# Reshaping a nanobody interface with Q9P4D8

A binder for this site on the target, UniProt protein Q9P4D8, faces a mixed chemical problem. The surface is mostly helical, with arginines and lysine set among acidic and aliphatic side chains. Covering its hydrophobic parts means taking water away from nearby charges, which then need new partners.

Target sequence: MDFMKPETVLDLGNIRDALVRMEDTIIFNFIERSQFYASPSVYKVNQFPIPNFDGSFLDWLLSQHERIHSQVRRYDAPDEVPFFPNVLEKTFLPKINYPSVLASYADEINVNKEILKIYTSEIVPGIAAGSGEQEDNLGSCAMADIECLQSLSRRIHFGRFVAEAKFISEGDKIVDLIKKRDVEGIEALITNAEVEKRILDRLLEKGRAYGTDPTLKFTQHIQSKVKPEVIVKIYKDFVIPLTKKVEVDYLLRRLEDEEDDDATQKSGGYVDRFLSSGLY

Starting nanobody (VHH): QVQLVESGGGLVQAGGSLRLSCAASGFTFRSYAMAWFRRAPGKEREFVAYIYSSGGRTDYTDSVKGRFTISRDHAKNTVSLQMNSLRPEDTAVYYCAKDWGFEEVYFDYWGQGTRVTVSA

This is the structural model for those sequences.
Amino acid sequence: MDFMKPETVLDLGNIRDALVRMEDTIIFNFIERSQFYASPSVYKVNQFPIPNFDGSFLDWLLSQHERIHSQVRRYDAPDEVPFFPNVLEKTFLPKINYPSVLASYADEINVNKEILKIYTSEIVPGIAAGSGEQEDNLGSCAMADIECLQSLSRRIHFGRFVAEAKFISEGDKIVDLIKKRDVEGIEALITNAEVEKRILDRLLEKGRAYGTDPTLKFTQHIQSKVKPEVIVKIYKDFVIPLTKKVEVDYLLRRLEDEEDDDATQKSGGYVDRFLSSGLY
Amino acid sequence: QVQLVESGGGLVQAGGSLRLSCAASGFTFRSYAMAWFRRAPGKEREFVAYIYSSGGRTDYTDSVKGRFTISRDHAKNTVSLQMNSLRPEDTAVYYCAKDWGFEEVYFDYWGQGTRVTVSA
Repeated sequence: MDFMKPETVLDLGNIRDALVRMEDTIIFNFIERSQFYASPSVYKVNQFPIPNFDGSFLDWLLSQHERIHSQVRRYDAPDEVPFFPNVLEKTFLPKINYPSVLASYADEINVNKEILKIYTSEIVPGIAAGSGEQEDNLGSCAMADIECLQSLSRRIHFGRFVAEAKFISEGDKIVDLIKKRDVEGIEALITNAEVEKRILDRLLEKGRAYGTDPTLKFTQHIQSKVKPEVIVKIYKDFVIPLTKKVEVDYLLRRLEDEEDDDATQKSGGYVDRFLSSGLY
Repeated sequence: QVQLVESGGGLVQAGGSLRLSCAASGFTFRSYAMAWFRRAPGKEREFVAYIYSSGGRTDYTDSVKGRFTISRDHAKNTVSLQMNSLRPEDTAVYYCAKDWGFEEVYFDYWGQGTRVTVSA
């Protein structure tokens, strides 16, 4: 998938390949985080005397990472969604002009506040090595948290690309549902219980494989800390539902771009030329 | 509305070749991945071959790799299966299927099938 080539981004095979690889990254990041205790002090607002900051240690560390990474164009990429949009700064690198693939409001579709809340309250207790504190490893713990949060965010917000691809392929059905504001109809269009079961079954297999993979035996305690069933539960209860929320929220607004023909003529014309080009 | 119509089945001797075709209508053909499945007598339906919407990427079940080739024609809205070096175990009803075109592989529409019989 090359974000400079829109035809590769809206290719459903490339989208699915990316989603499958994001599963591997999330599983790996959960295994790494499972080496630490829950360490609730990491998430407690004002637990540490951080100068000029109101928030948790994790909030501060993640916001600093995002501020620095924005200066090297990380959040210029269409698939990166910040937890702290207000801390982003100008890049000092030459700008990249990515072709417009998503709707103009795509950056407003952001569930990272919900991800962060669920991560700290539900996911961490479910994957942590124990319920206590690990004061000698607070920095390492929070770094593992950042990797988990960023991989969850990318996977969940990739629903915007899935939604755009579906809109292009099914347009007439979705247009009618959007005009009626039929949220349940849109959810039904994007929901399939057999598909969800297949995703969960694949996660169970991957979780078992990572637990027995000789190439992941760098340290013996990494491979057996997270039960595969916990990973499956996190996907079922949080990742899949939040992805659907992103898809529905994206689709409900999609006709806003179609109503701005003059302003979006090049973008709409580009998407139409892409579909009519036969590149699928 | 969506219709998939298979053709090209028949009786062929082992080692022979056959070309199946599937005519697709009622949807934007170029936007969807397509597949072939088969059902042998007394067995469950099994995957044979898959072609992505872009046409350049394919996948096959192990037993047909190197013998079968899936292809698609966007101008004619057809997907084809070239079957070479046929074996008696390839005897089955062959079905064309449409991928639903979302985040996971799922086949929402199926053809009626075309029968292939490979004699020893």

All structures and outcomes here come from a structural model, so they are plausible predictions that no experiment has checked. Numbering is sequential along each chain and follows no antibody scheme. Each variant is built on the best design so far, with mutations in the binding loops CDR1, CDR2 and CDR3.

## F102Y, V105T and Y109H

With F102Y, V105T and Y109H, all in CDR3, the binder is predicted to bind as before. Phe102 rests against target Val162, Lys166 and Ile190, whereas tyrosine meets Leu12, Ile15 and Ala165 and hydrogen-bonds to Ser169. Thr105 adds a hydrogen bond to target Arg16, and position 109 makes no lasting contact. Gains and losses may cancel, and the starting design stays.

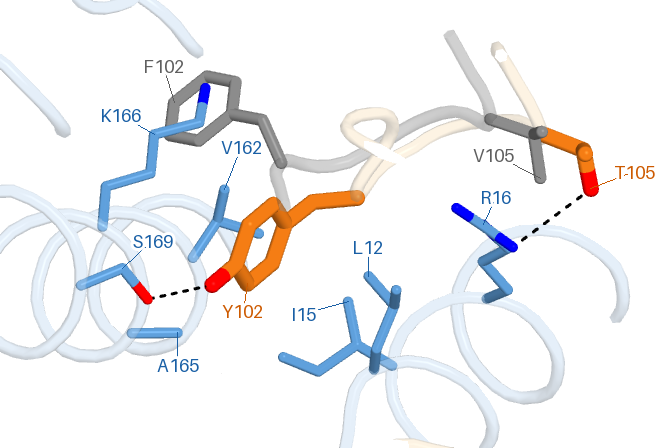
F102Y and V105T, with old side chains gray, new ones orange, and target residues including Leu12, Arg16 and Ser169 blue. Dashes in these pictures mark polar contacts in a single prediction; some don't hold up in repeat predictions, and the text doesn't count them.

## R30V, S54M and V105D

Between the starting design and the R30V, S54M, V105D variant, the starting design is by far the better predicted binder. Arg30 in CDR1 and Ser54 in CDR2 only graze the target, while the Val105 backbone hydrogen-bonds to target Arg198. The variant has no reliable placement, so contacts cannot identify the cause.

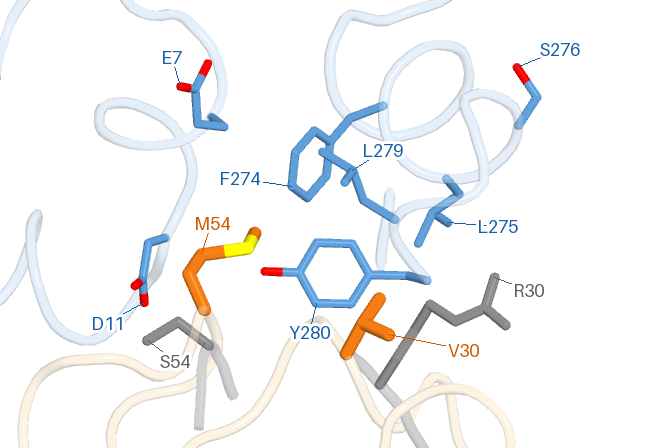
S54M and R30V, with target residues including Asp11, Leu275 and Tyr280.

## R30M, Y52H and Y106R

The R30M, Y52H, Y106R variant is predicted to bind far worse, with no dependable pose. Before mutation, Tyr52 in CDR2 lies on target Gly13, and Tyr106 in CDR3 covers target Asn192, Glu194 and Val195. Losing these broad rings may be costly, although none of the mutations is isolated.

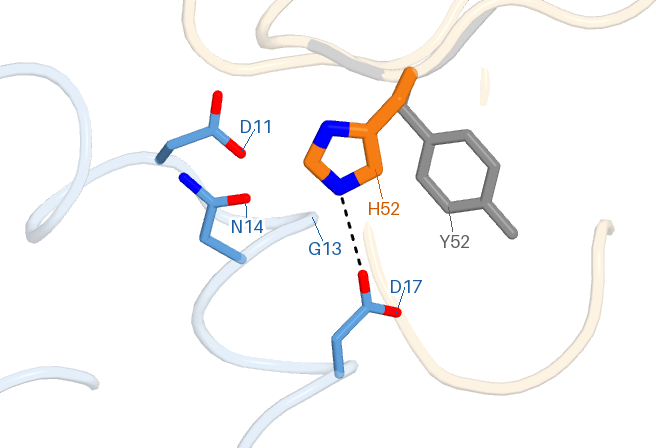
Y52H, with the old binder laid onto the new pose, beside target Asp11, Gly13, Asn14 and Asp17.

## A33G, V105T and Y109H

The complex bearing A33G, V105T and Y109H is predicted to be tighter, making this the best design so far. Threonine resembles valine in shape but carries a hydroxyl. At binder position 105 it keeps the backbone bond to target Arg198 and adds a hydrogen bond to target Arg16, while binder Tyr50 loses its own bond to Arg16. Positions 33, in CDR1, and 109 have no persistent contacts before or after, but could contribute indirectly.

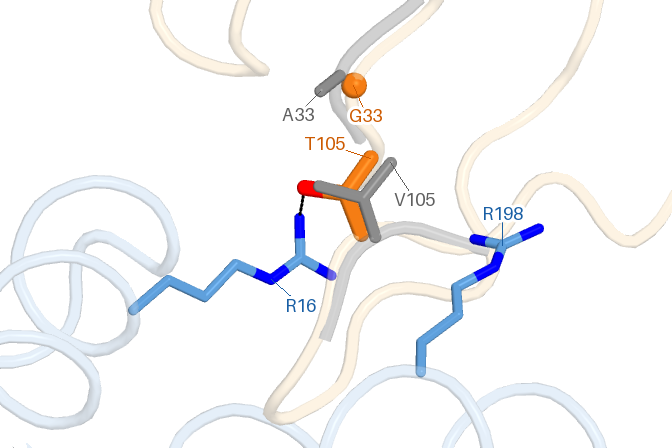
V105T and A33G, with target Arg16 and Arg198.

## G33A, D59E and T105V

Given G33A, D59E and T105V, the binder is expected to engage the target less readily. Val105 touches target Arg16 but cannot replace threonine's hydrogen bond, and binder Arg57 loses its salt bridge to target Asp17. Neither position 33 nor position 59, in CDR2, holds a contact, which makes the missing hydroxyl a reasonable suspect.

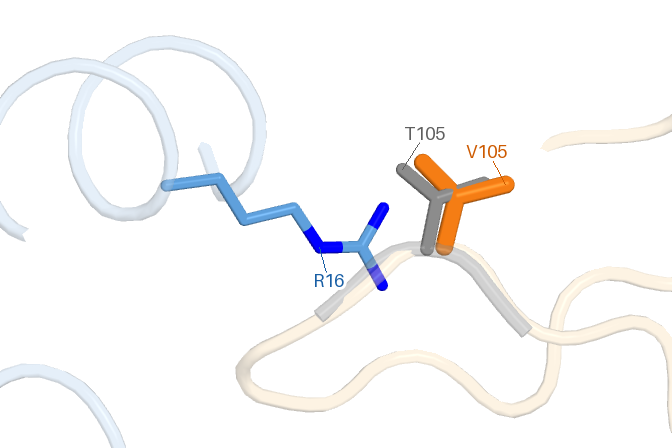
T105V beside target Arg16.

## D99K and F102Y

Of the best design so far and the D99K, F102Y variant, the model strongly favors the former and cannot place the latter with confidence. Asp99 in CDR3 forms a salt bridge with target Arg16, so lysine would replace attraction with repulsion. Since F102Y is tolerated in an earlier combination, the charge reversal is the likelier cause.

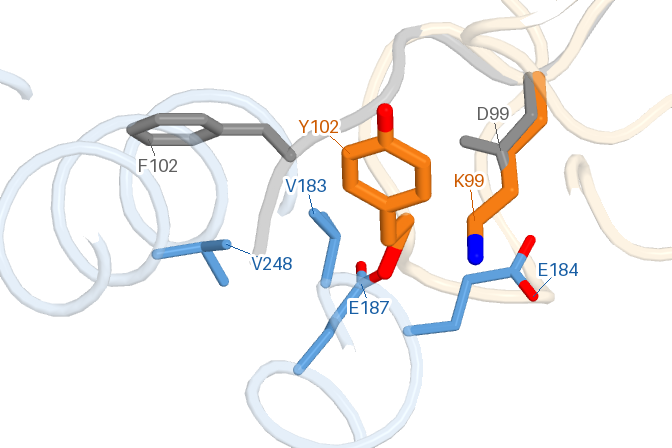
F102Y and D99K, with the old binder laid onto the new pose, and target Val183, Glu184, Glu187 and Val248.

## G33A and D59E

The G33A, D59E variant is predicted to bind better and is carried forward. Ala33 brushes target Leu12, while Glu59 finds no regular partner. Binder Tyr50 and the Gly101 backbone gain hydrogen bonds to target Arg16, and Phe102 trades target Val162 and Ile190 for Leu12.

This design differs from the weaker G33A, D59E, T105V variant only at position 105, which supports threonine over valine there.

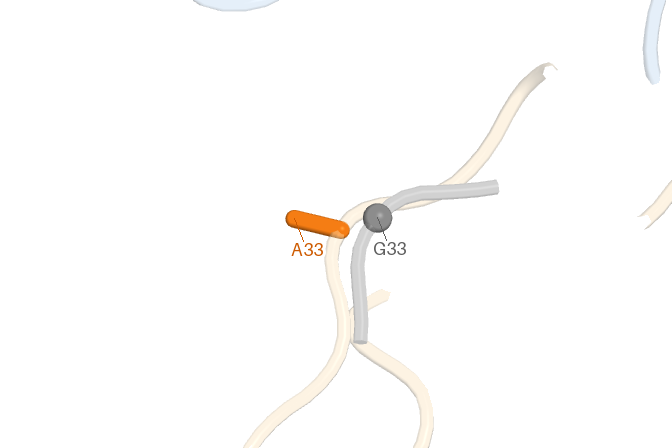
G33A, with no target residue near enough to draw.

## T28K

The modelled complex with T28K is slightly tighter, and the mutation is kept. Thr28 in CDR1 only skims target Ile168 and Ser169. Lysine hydrogen-bonds to the backbone of the first and rests against the second, probably helped by its longer reach.

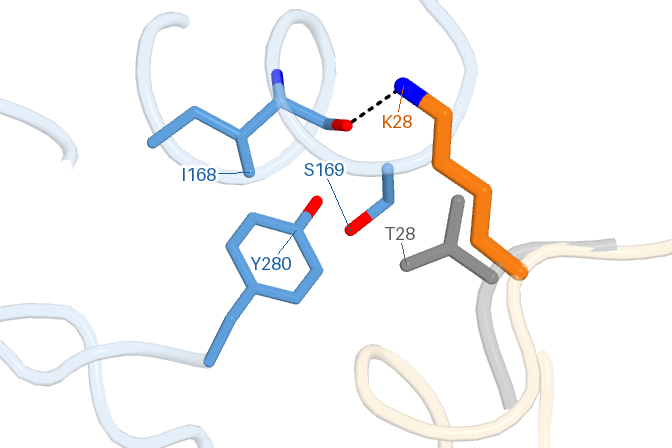
T28K, with target Ile168, Ser169 and Tyr280.

## A33G, G101A and H109Y

Carrying A33G, G101A and H109Y, the binder is predicted to bind less readily. Ala101 in CDR3 retains the backbone bond to target Arg16 and adds packing against Val195. Binder position 33 still grazes target Leu12, and 109 stays out of contact. These contacts do not explain the loss, though the loop may need glycine's conformational freedom.

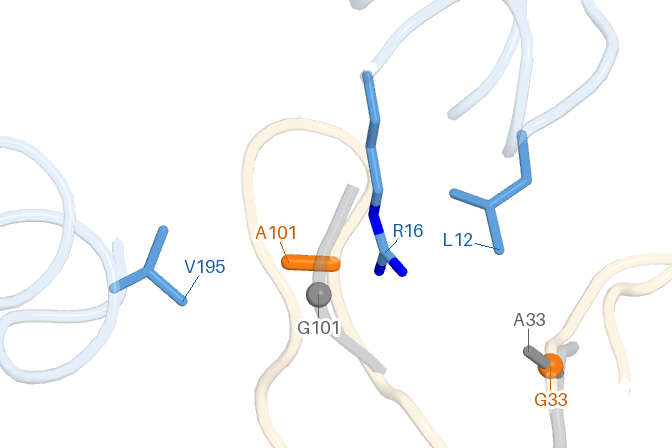
G101A and A33G, with target Leu12, Arg16 and Val195.

## A33G, S54R and H109Y

Between the best design so far and the A33G, S54R, H109Y variant, the prediction favors neither, so nothing is adopted. Arg54 lies against target Asp11 more fully than serine does, but forms no salt bridge. Contacts at binder positions 33 and 109 are unchanged, while Tyr52 loses its packing with target Leu12.

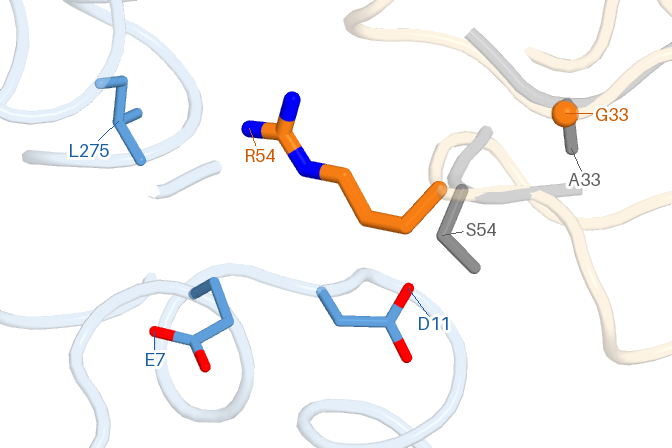
S54R and A33G, with target Glu7, Asp11 and Leu275.

## R57T and F102E

The R57T, F102E variant is expected to bind far worse and has no trustworthy pose. It removes the salt bridge from Arg57 in CDR2 to target Asp17. It also puts a carboxylate where Phe102 nestles among target Leu12, Ala165, Lys166 and Ser169. Burying charge is expensive, but either mutation could be responsible.

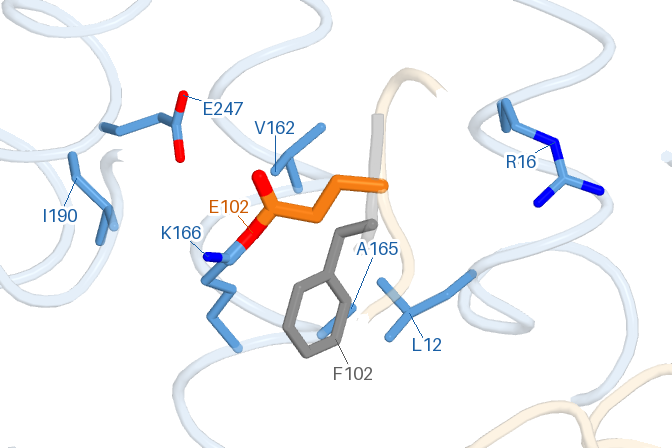
F102E, with target residues including Leu12, Ala165, Lys166 and Glu247.

## K28L and Y32D

The complex bearing K28L and Y32D is predicted to be much looser. Leu28 exchanges lysine's hydrogen bond for packing against target Ile168 and Val271 and a backbone bond to Ser169. Tyr32 in CDR1 covers target Ser169 and hydrogen-bonds to Glu170, whereas aspartate bonds only to Ser169 and may be repelled by Glu170. Binder Phe102 also loses its backbone bond to target Arg16, suggesting a wider disturbance.

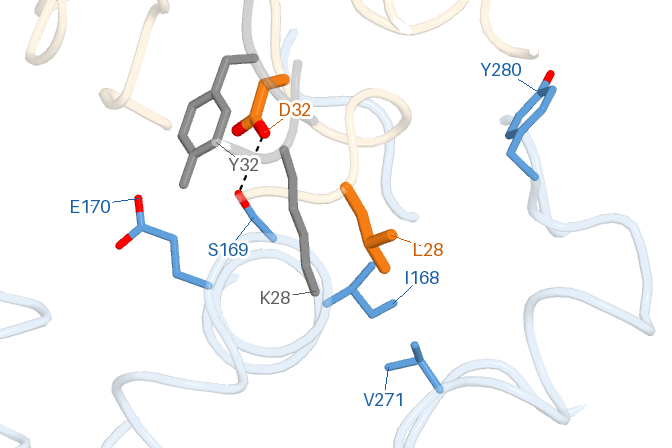
K28L and Y32D, with target residues including Ile168, Ser169, Glu170 and Val271.

## A33G and H109Y

With just A33G and H109Y, predicted binding is about the same, and the pair is not kept. Neither new residue holds a contact, and hydrogen bonds are both gained and lost elsewhere. The comparison is still useful, because it points to G101A as the liability in the earlier variant containing this pair.

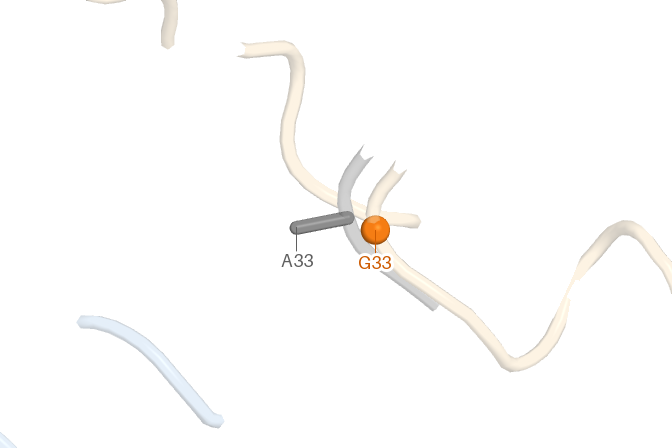
A33G, with no target residue close enough to show.

## A33G and E104D

Set against the best design so far, the A33G, E104D variant is the better predicted binder and takes its place. Glu104 in CDR3 leans on target Arg198 and forms a salt bridge with Arg202. The shorter aspartate bridges both arginines, and its backbone bonds to target Arg16. Gly33 gives up a faint contact with target Leu12. Better charge pairing is a plausible explanation, although E104D is not tested alone.

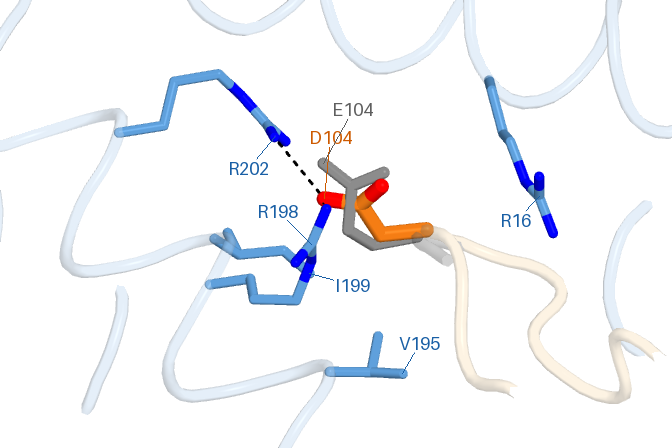
E104D, with target residues including Arg16, Arg198 and Arg202.

## K28F and F102E

The K28F, F102E variant binds far worse in the model, which finds no convincing placement for it. Phenylalanine cannot supply lysine's side-chain hydrogen bond to the target Ile168 backbone, and glutamate again removes the binder's ring at 102. Two large losses sharing F102E cast suspicion on it without isolating it.

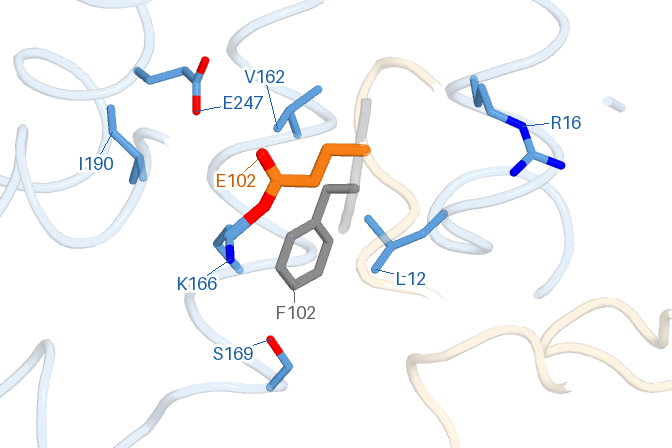
F102E, with target residues including Leu12, Arg16, Lys166 and Glu247.

## S31M and D104E

The complex with S31M and D104E is expected to be about as tight as before, so the best design so far stands. Met31 extends serine's CDR1 contact with target Ser169 to Ile168. Glu104 keeps the salt bridge to target Arg202 but loses the one to Arg198 and the backbone bond to Arg16. The mutations may offset each other, or both may matter little.

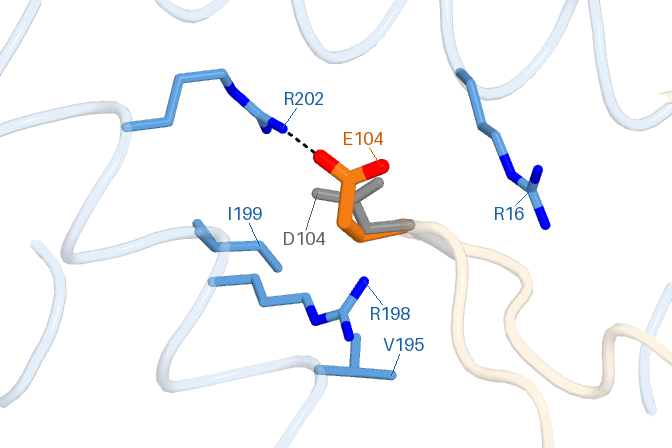
D104E, with target residues including Arg16, Arg198 and Arg202.

## F102W

With F102W, the binder is predicted to bind much as before, and phenylalanine stays. Tryptophan touches the same target residues, Leu12, Ala165, Lys166 and Ser169, and preserves the backbone bond to Arg16. This patch appears to accept a larger ring without rewarding it.

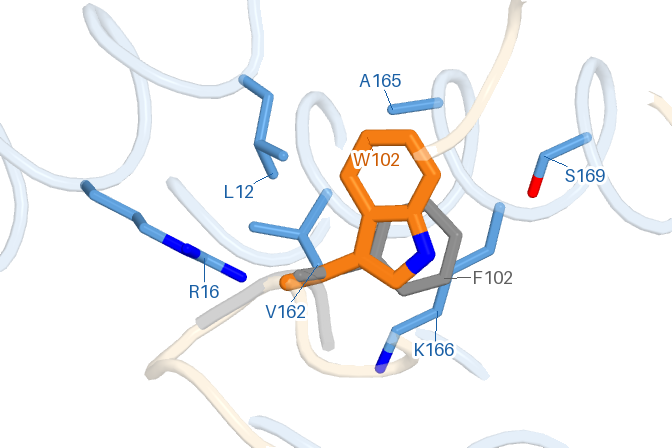
F102W, with target residues including Leu12, Ala165, Lys166 and Ser169.

## What this target wants from a binder

The best design overall carries T28K, A33G, D59E, E104D, V105T and Y109H. It is predicted to bind far better than the starting nanobody, with moderate confidence in the modelled interface.

Final sequence: QVQLVESGGGLVQAGGSLRLSCAASGFKFRSYGMAWFRRAPGKEREFVAYIYSSGGRTEYTDSVKGRFTISRDHAKNTVSLQMNSLRPEDTAVYYCAKDWGFEDTYFDHWGQGTRVTVSA

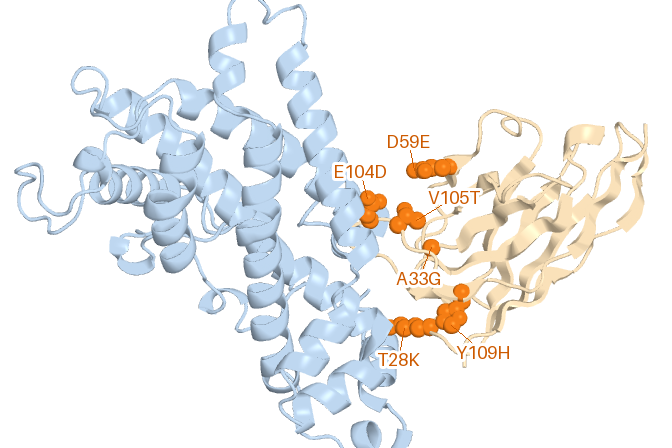
The final complex, with the target pale blue, the binder pale orange and side chains that differ from the start as orange spheres.

The predictions favor a CDR3 that gives the target's arginines polar partners. Binder Asp99, Thr105 and the loop backbone surround target Arg16, while an acid at 104, perhaps best aspartate, faces target Arg198 and Arg202. They also favor glycine at binder position 101 and an aromatic ring at 102, with Trp100 and Tyr106 covering the surface around target Asn192.

In the other loops, Lys28 and Tyr32 offer hydrogen bonds to target Ile168 and Glu170, Tyr52 covers target Leu12 and Gly13, and Arg57 pairs with target Asp17.

The predictions disfavor variants that reverse the charge at binder position 99, put an acid at 105, or replace the rings at 32, 102 or 106 with charged side chains, although each of these warnings rests on combined mutations.